# Fitting a minibinder to a DUF4738 protein

A phenylalanine juts from one helix of the target, a DUF4738 domain-containing protein from Flavobacteriaceae. Around it lies a hydrophobic strip edged with charges, and neighbouring loops and strands complete the site.

The target sequence: MKQILSILSCLALLFLSSCDQRSSEKERLENAISEFNQKQTVLETQTFYPETYTEIKTDSIISDTFKVSISNYSNMQKTIVLNEKPSVKTEASKAHRVFESDVLVAVQNKVIFEGHFSAVDFKNNNTSEFWKDATLEHIWVNQDQSDETQLLLGVSIVNPKSKAYKYYEMRIDHFGKQSIQLIEETS

The starting 94-residue minibinder: SIESAVEFFQDPKVARYFMDEAKEDIDSQDLSEKEIKKKVNRYILFAGYVISLLPSDEERLKAYQILKEAIEELGDERFKNLLMYAKEMIKELQ

Structure prediction before any mutation:
Amino acid sequence: MKQILSILSCLALLFLSSCDQRSSEKERLENAISEFNQKQTVLETQTFYPETYTEIKTDSIISDTFKVSISNYSNMQKTIVLNEKPSVKTEASKAHRVFESDVLVAVQNKVIFEGHFSAVDFKNNNTSEFWKDATLEHIWVNQDQSDETQLLLGVSIVNPKSKAYKYYEMRIDHFGKQSIQLIEETS
Amino acid sequence: SIESAVEFFQDPKVARYFMDEAKEDIDSQDLSEKEIKKKVNRYILFAGYVISLLPSDEERLKAYQILKEAIEELGDERFKNLLMYAKEMIKELQ
Repeated sequence: MKQILSILSCLALLFLSSCDQRSSEKERLENAISEFNQKQTVLETQTFYPETYTEIKTDSIISDTFKVSISNYSNMQKTIVLNEKPSVKTEASKAHRVFESDVLVAVQNKVIFEGHFSAVDFKNNNTSEFWKDATLEHIWVNQDQSDETQLLLGVSIVNPKSKAYKYYEMRIDHFGKQSIQLIEETS
Repeated sequence: SIESAVEFFQDPKVARYFMDEAKEDIDSQDLSEKEIKKKVNRYILFAGYVISLLPSDEERLKAYQILKEAIEELGDERFKNLLMYAKEMIKELQ
């Protein structure tokens, strides 16, 4: 009788603790999400390009030499506001998300280059107004111009406000030595 | 408060609970694929904001690792974008 009563008491405590704990966590989560949603709704009148997290990953093998992995993705915490003044109070402003890229290059299964890039990495002390609202668009392998001795990557940077762009070539050799050259830009 | 929500990404058990509740939210409604993607995007925004409240990159890295593991454990393909986001944030903070 004592043992049975003790077992029943332990089971009751487990049930109460489990229900109470789950109910408390649910309420806390719901309150946090509700507070976040209120904060975003009151402050945010924007539409975004892209609206959701966007990631494009490409893997390439160039001339049986370079294994290249490139990831181009949206930074969900950074934007460029496109319109200065909405026409009406209820009109949503428009924003362009900032993009970033990761580049990994291997030769004979050895990583020879690893880089994380944003627009600022190409600014190189340039003080042009272009860089005030610039974002990476993407990085890609120039397959036509790459060969077994050098990997050529194209880099597109845009200012979505002015619609100007800058295209760079990033060259990576067998040893991971990088060089960057501006190829083309809008005037 | 929102600040207390950091614990949802600092303990694997609580992060799993967060993912279970997110799944239940989507399952409890008659949502289109577009509406589901929109809700998943709001979870990305929520997680990113809350994790940004942590004071160091080391703590943020741990939080994203905990989130990633919780998403993988759930195994629901509808959270693919949240998983991809978490993986990229881990990479950025390393």

Every structure here is predicted, and every verdict on binding is computed from those structures rather than measured. Mutations are always in the binder, and each mutant is built on and compared with the current lead, initially the starting design.

## Glu7 to Asn, Gly48 to His

Would a mutant with Glu7 to Asn and Gly48 to His outcompete the starting design? No, it is predicted to lose.

Glu7, in helix 1, forms a salt bridge with target Arg28, while Gly48, in helix 3, grazes target Gln77. Histidine may crowd that spot, but the mutant has no reliable modelled placement to show this.

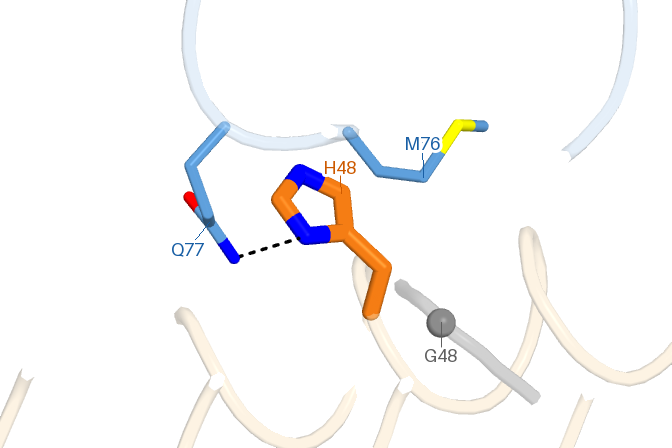
Gly48 to His beside target Met76 and Gln77, with the old residue gray, the new orange and the target's blue. Dashes in these pictures mark polar contacts in a single prediction; only those that persist from model to model count as bonds in the text.

## Glu21 to Tyr, Glu88 to Arg

Which way does affinity move with Glu21 to Tyr and Glu88 to Arg? Sharply upward, the prediction says.

In helix 5, Glu88 sits near the target's Glu55 and Asp102, acid against acid. Arginine forms salt bridges with both and lies against target Tyr53 and Tyr73. In helix 2, Tyr21 reaches beyond target Leu29 to Glu30 and Ile33. Either change could outweigh the hydrogen bonds lost at binder Asn41 and Tyr49. Both enter the current lead.

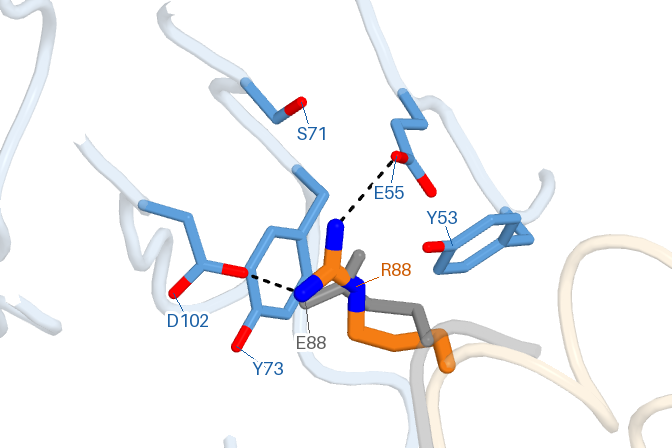
Glu88 to Arg among target Tyr53, Glu55, Ser71, Tyr73 and Asp102.

## Ile2 to Tyr

Suppose someone changes Ile2 to Tyr. Is that an upgrade for binding? No, the prediction is more of a wash.

Ile2 rests on target Glu35, Phe36 and Lys39, whereas tyrosine finds no lasting partner. This tip of helix 1 apparently contributes little. Ile2 stays.

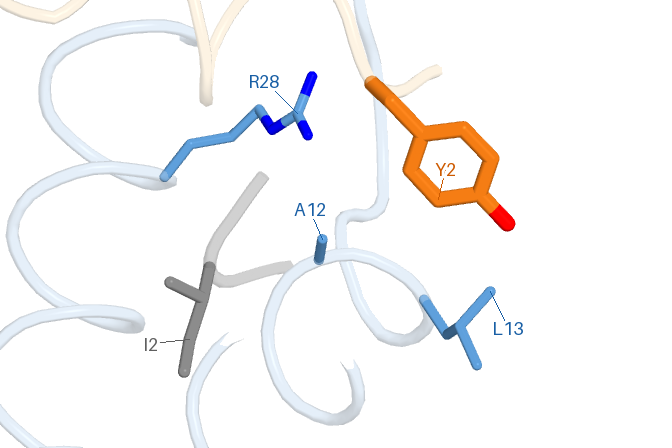
Ile2 to Tyr, with the old binder overlaid on the new pose and target Ala12, Leu13 and Arg28 drawn.

## Arg42 to Asn

Would the Arg42 to Asn mutant outcompete the current lead? Yes, it is expected to.

This helix 3 position trades a salt bridge with target Glu44 for a hydrogen bond to target Asn37. Binder Asn41 also regains its bond to the backbone of target Tyr53, suggesting that the shorter side chain lets the helix seat better. Asn42 is carried forward.

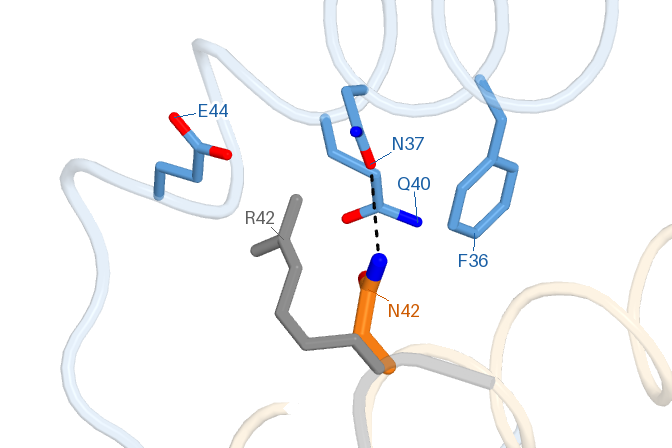
Arg42 to Asn near target Phe36, Asn37, Gln40 and Glu44.

## Tyr17 to Met, Tyr85 to Phe

Where does affinity go with Tyr17 to Met and Tyr85 to Phe? Downward, as modelled.

Met17 keeps touching target Glu25 and Lys26 but lets go of Leu29. Phe85 still meets target Tyr53 and Met76 but lacks the hydroxyl that bonds to Gln77. Either loss could matter, and neither mutation is kept.

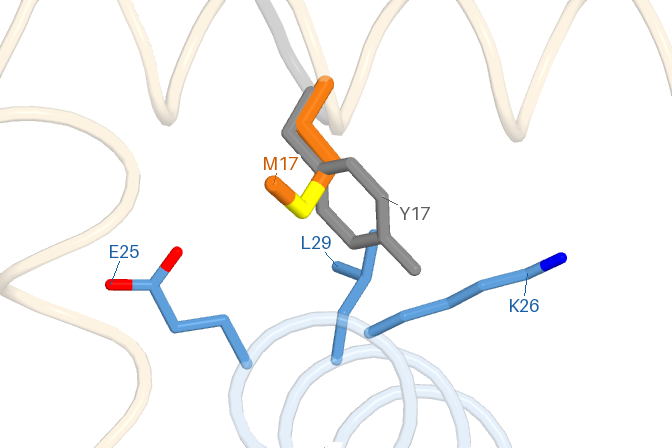
Tyr17 to Met beside target Glu25, Lys26 and Leu29.

## Phe46 to Ala

Suppose we trim Phe46 to Ala. Is that an upgrade? No, a predicted downgrade.

From helix 3, Phe46 covers target Ala32, Ile33 and Phe36. With alanine the binder shifts, position 46 meets target Ile7 instead, and binder Asn42 loses its hydrogen bond. The ring probably anchors the binder on the hydrophobic strip, and it stays.

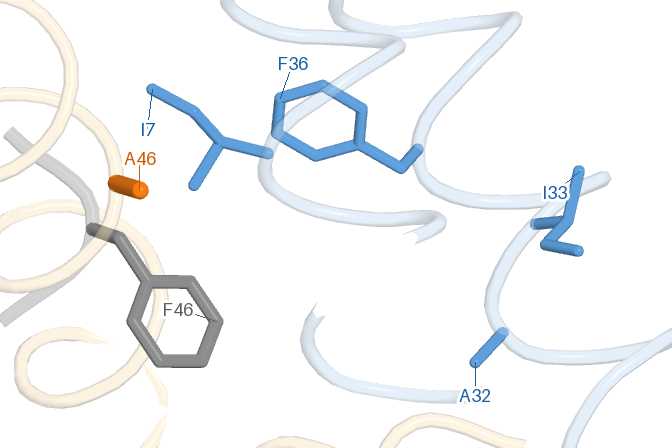
Phe46 to Ala with target Ile7, Ala32, Ile33 and Phe36.

## Glu7 to Asn

Would Glu7 to Asn alone beat the current lead? Plausibly not; they are predicted to be evenly matched.

The salt bridge to target Arg28 disappears at no evident cost, as often happens with charge pairs exposed to water. That points toward His48 as the earlier problem, although the surrounding sequence has since changed. Glu7 remains.

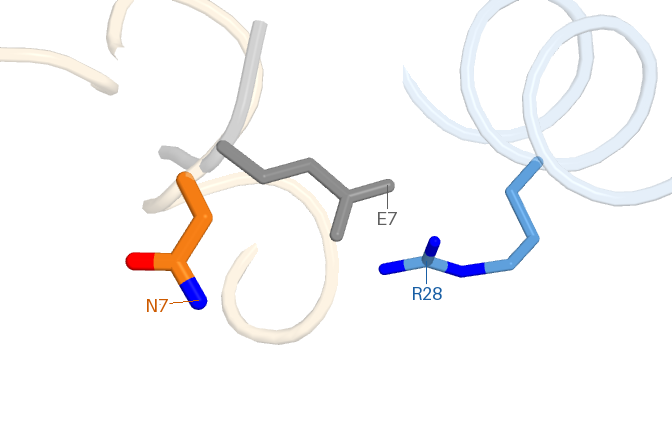
Glu7 to Asn beside target Arg28.

## Glu24 to Asp, Arg88 to Leu

Which direction does affinity take with Glu24 to Asp and Arg88 to Leu? Steeply downward, by computation.

The mutant cannot be placed on the target with confidence. Glu24 only brushes target Lys26, whereas Arg88 pairs with target Glu55 and Asp102, which uncharged leucine cannot do. Losing arginine is the likelier cause, and both mutations are dropped.

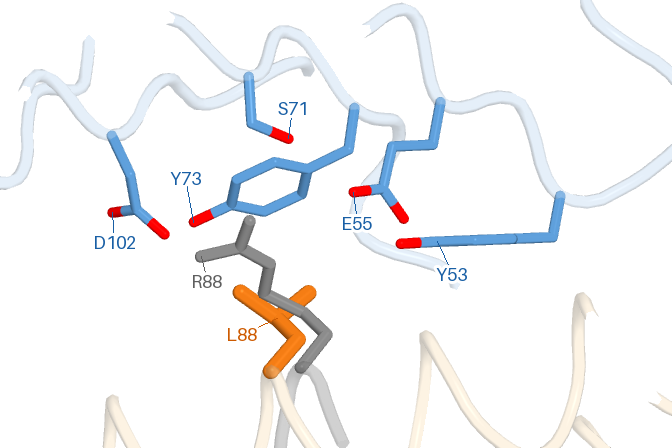
Arg88 to Leu among target Tyr53, Glu55, Ser71, Tyr73 and Asp102.

## Ser4 to Gln, Phe46 to Trp

Imagine changing Ser4 to Gln and Phe46 to Trp. Would binding improve? No, this models as a downgrade.

Position 4 skims target Arg28 either way. Trp46 keeps phenylalanine's partners and adds target Leu29, but binder Asn41 loses its bond to the backbone of target Tyr53. The bigger ring may nudge helix 3 out of place. The current lead stands.

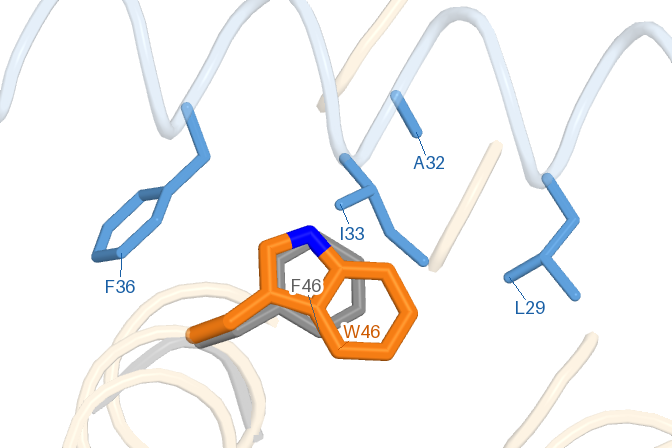
Phe46 to Trp against target Leu29, Ala32, Ile33 and Phe36.

## Val14 to Leu, Tyr17 to Leu

Would a mutant with Val14 to Leu and Tyr17 to Leu outcompete the current lead? Yes, the prediction favors it.

In helix 2, Leu14 settles against target Glu25, which valine hardly reaches. Leu17 keeps target Lys26 and Leu29 while exchanging Glu25 for Arg22. The leucines may fit better along the carbon stems of these charged side chains, though their contributions cannot be separated. Both are kept.

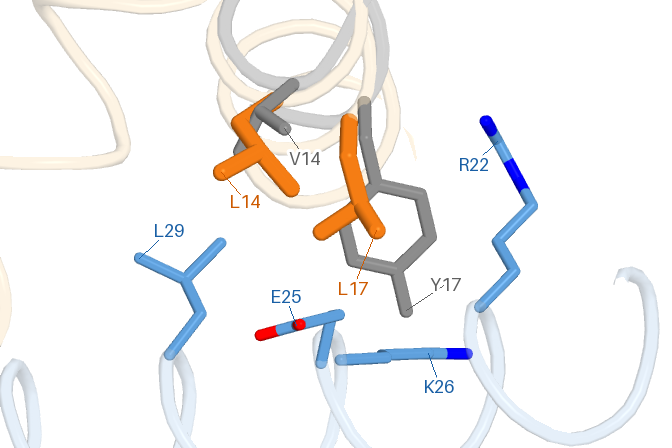
Val14 to Leu and Tyr17 to Leu with target Arg22, Glu25, Lys26 and Leu29.

## Asn41 to Phe, Asn42 to Tyr

How does affinity move with Asn41 to Phe and Asn42 to Tyr? It is predicted to fall a long way.

Asn41 hydrogen-bonds to the target backbone at Glu51 and Tyr53, and Asn42 to target Asn37. Phe41 touches target Glu51, Thr52, Met76 and Arg97, but its ring cannot make those bonds, and Tyr42 scarcely engages. Binder Leu45 also loses target Met76. Bulk seems a poor substitute for small polar groups here, and both asparagines stay.

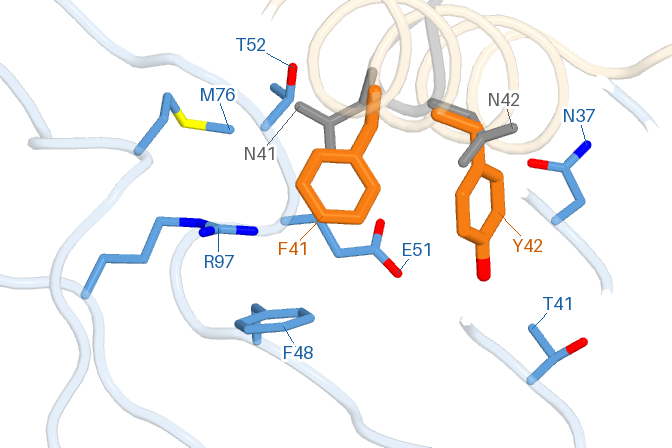
Asn41 to Phe and Asn42 to Tyr with target residues including Asn37, Glu51, Thr52, Met76 and Arg97.

## Lys37 to Asp, Glu92 to Asn

Suppose someone swaps Lys37 to Asp and Glu92 to Asn. Is that an upgrade? Yes, a computed upgrade.

Position 37, in helix 3, remains at the fringe of target Thr52. In helix 5, Asn92 preserves the hydrogen bond to target Tyr73 while removing a negative charge near target Glu100. Relieved repulsion is a plausible explanation, though neither mutation is tested alone. Both join the current lead.

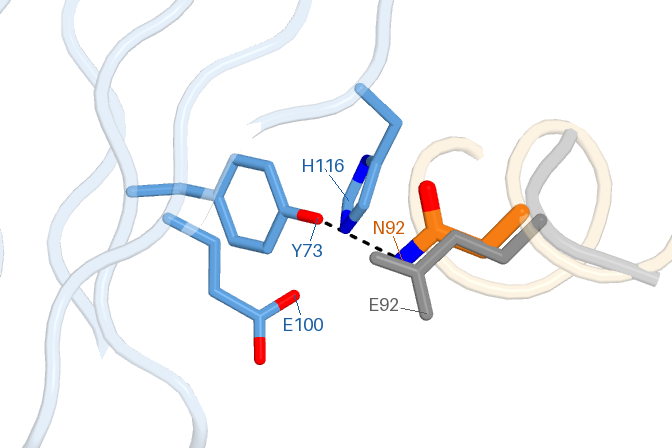
Glu92 to Asn near target Tyr73, Glu100 and His116.

## Leu17 to Gln, Tyr21 to His

Would a mutant with Leu17 to Gln and Tyr21 to His win out? Plausibly not; it models about level with the current lead.

Gln17 replaces packing against target Lys26 and Leu29 with a hydrogen bond to Glu25, perhaps an even trade. His21 covers target Leu29, Glu30 and Ile33 as tyrosine does. Neither is adopted.

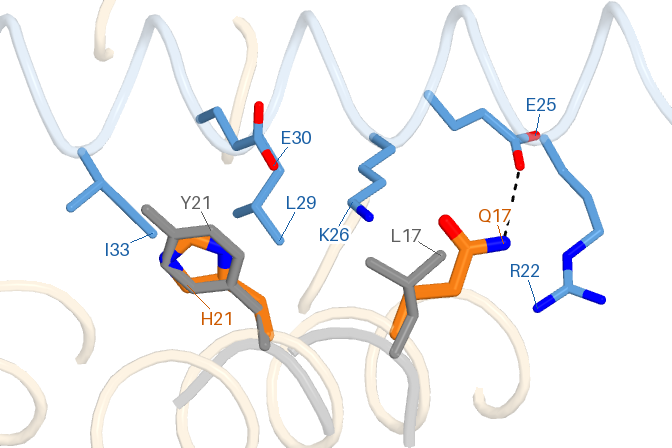
Leu17 to Gln and Tyr21 to His along target Arg22, Glu25, Lys26, Leu29, Glu30 and Ile33.

## Lys38 to Tyr, Tyr85 to Met

Which way do Lys38 to Tyr and Tyr85 to Met push affinity? Downward, in the prediction.

Position 38 hardly meets target Glu51 in either form. Met85 retains target Tyr53 but loses Met76 and Gln77, and binder Asn41 and Asn81 lose their bonds to the backbone of target Tyr53. Tyr85 may brace this whole region. Both mutations are set aside.

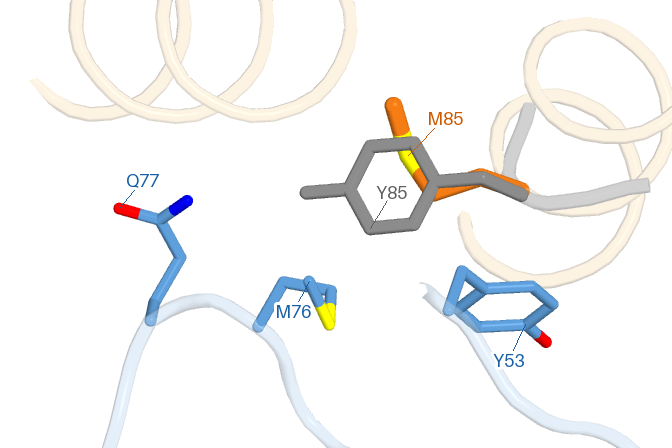
Tyr85 to Met beside target Tyr53, Met76 and Gln77.

## Phe8 to Asn, Leu17 to Arg

Suppose we change Phe8 to Asn and Leu17 to Arg. Is that an upgrade? No, predicted binding is about the same.

Asn8 still touches target Leu29, while Arg17 leaves it and forms a salt bridge with target Glu25. Gains may offset losses. Binder Tyr85 also loses its bond to target Gln77, so that bond alone may not explain the earlier results at position 85. The current lead is unchanged.

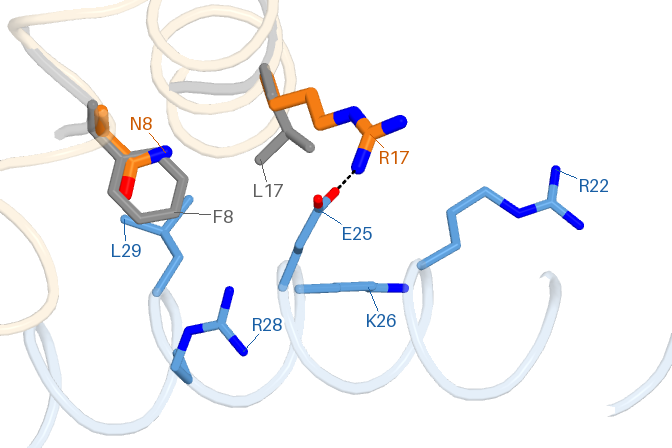
Phe8 to Asn and Leu17 to Arg with target Arg22, Glu25, Lys26, Arg28 and Leu29.

## What this target wants

The best design carries Leu14, Leu17, Tyr21, Asp37, Asn42, Arg88 and Asn92. It has a confidently modelled interface and is predicted to bind far better than the start.

Its sequence: SIESAVEFFQDPKLARLFMDYAKEDIDSQDLSEKEIDKKVNNYILFAGYVISLLPSDEERLKAYQILKEAIEELGDERFKNLLMYAKRMIKNLQ

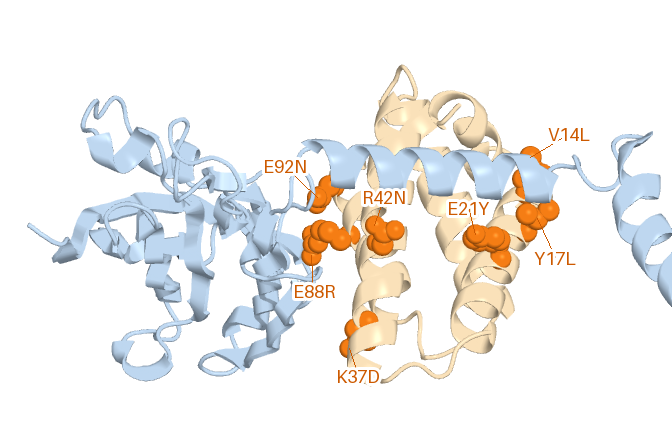
The final complex, with the target pale blue, the binder pale orange and side chains that differ from the start as orange spheres.

The predictions favor phenylalanine at binder position 46 on the hydrophobic strip, flanked by a ring at 21 and leucines at 14 and 17, although 17 appears tolerant. They favor small hydrogen-bonding side chains at 41 and 42, and tyrosine at 85. Facing the target's acidic residues, they prefer arginine at 88 and a neutral amide at 92. Many of these preferences are inferred from paired mutations.

Positions 2 and 7 seem to matter little. The changes to avoid are shrinking or enlarging Phe46, putting aromatic rings at both 41 and 42, removing the positive charge at 88 and, probably, adding bulk at 48.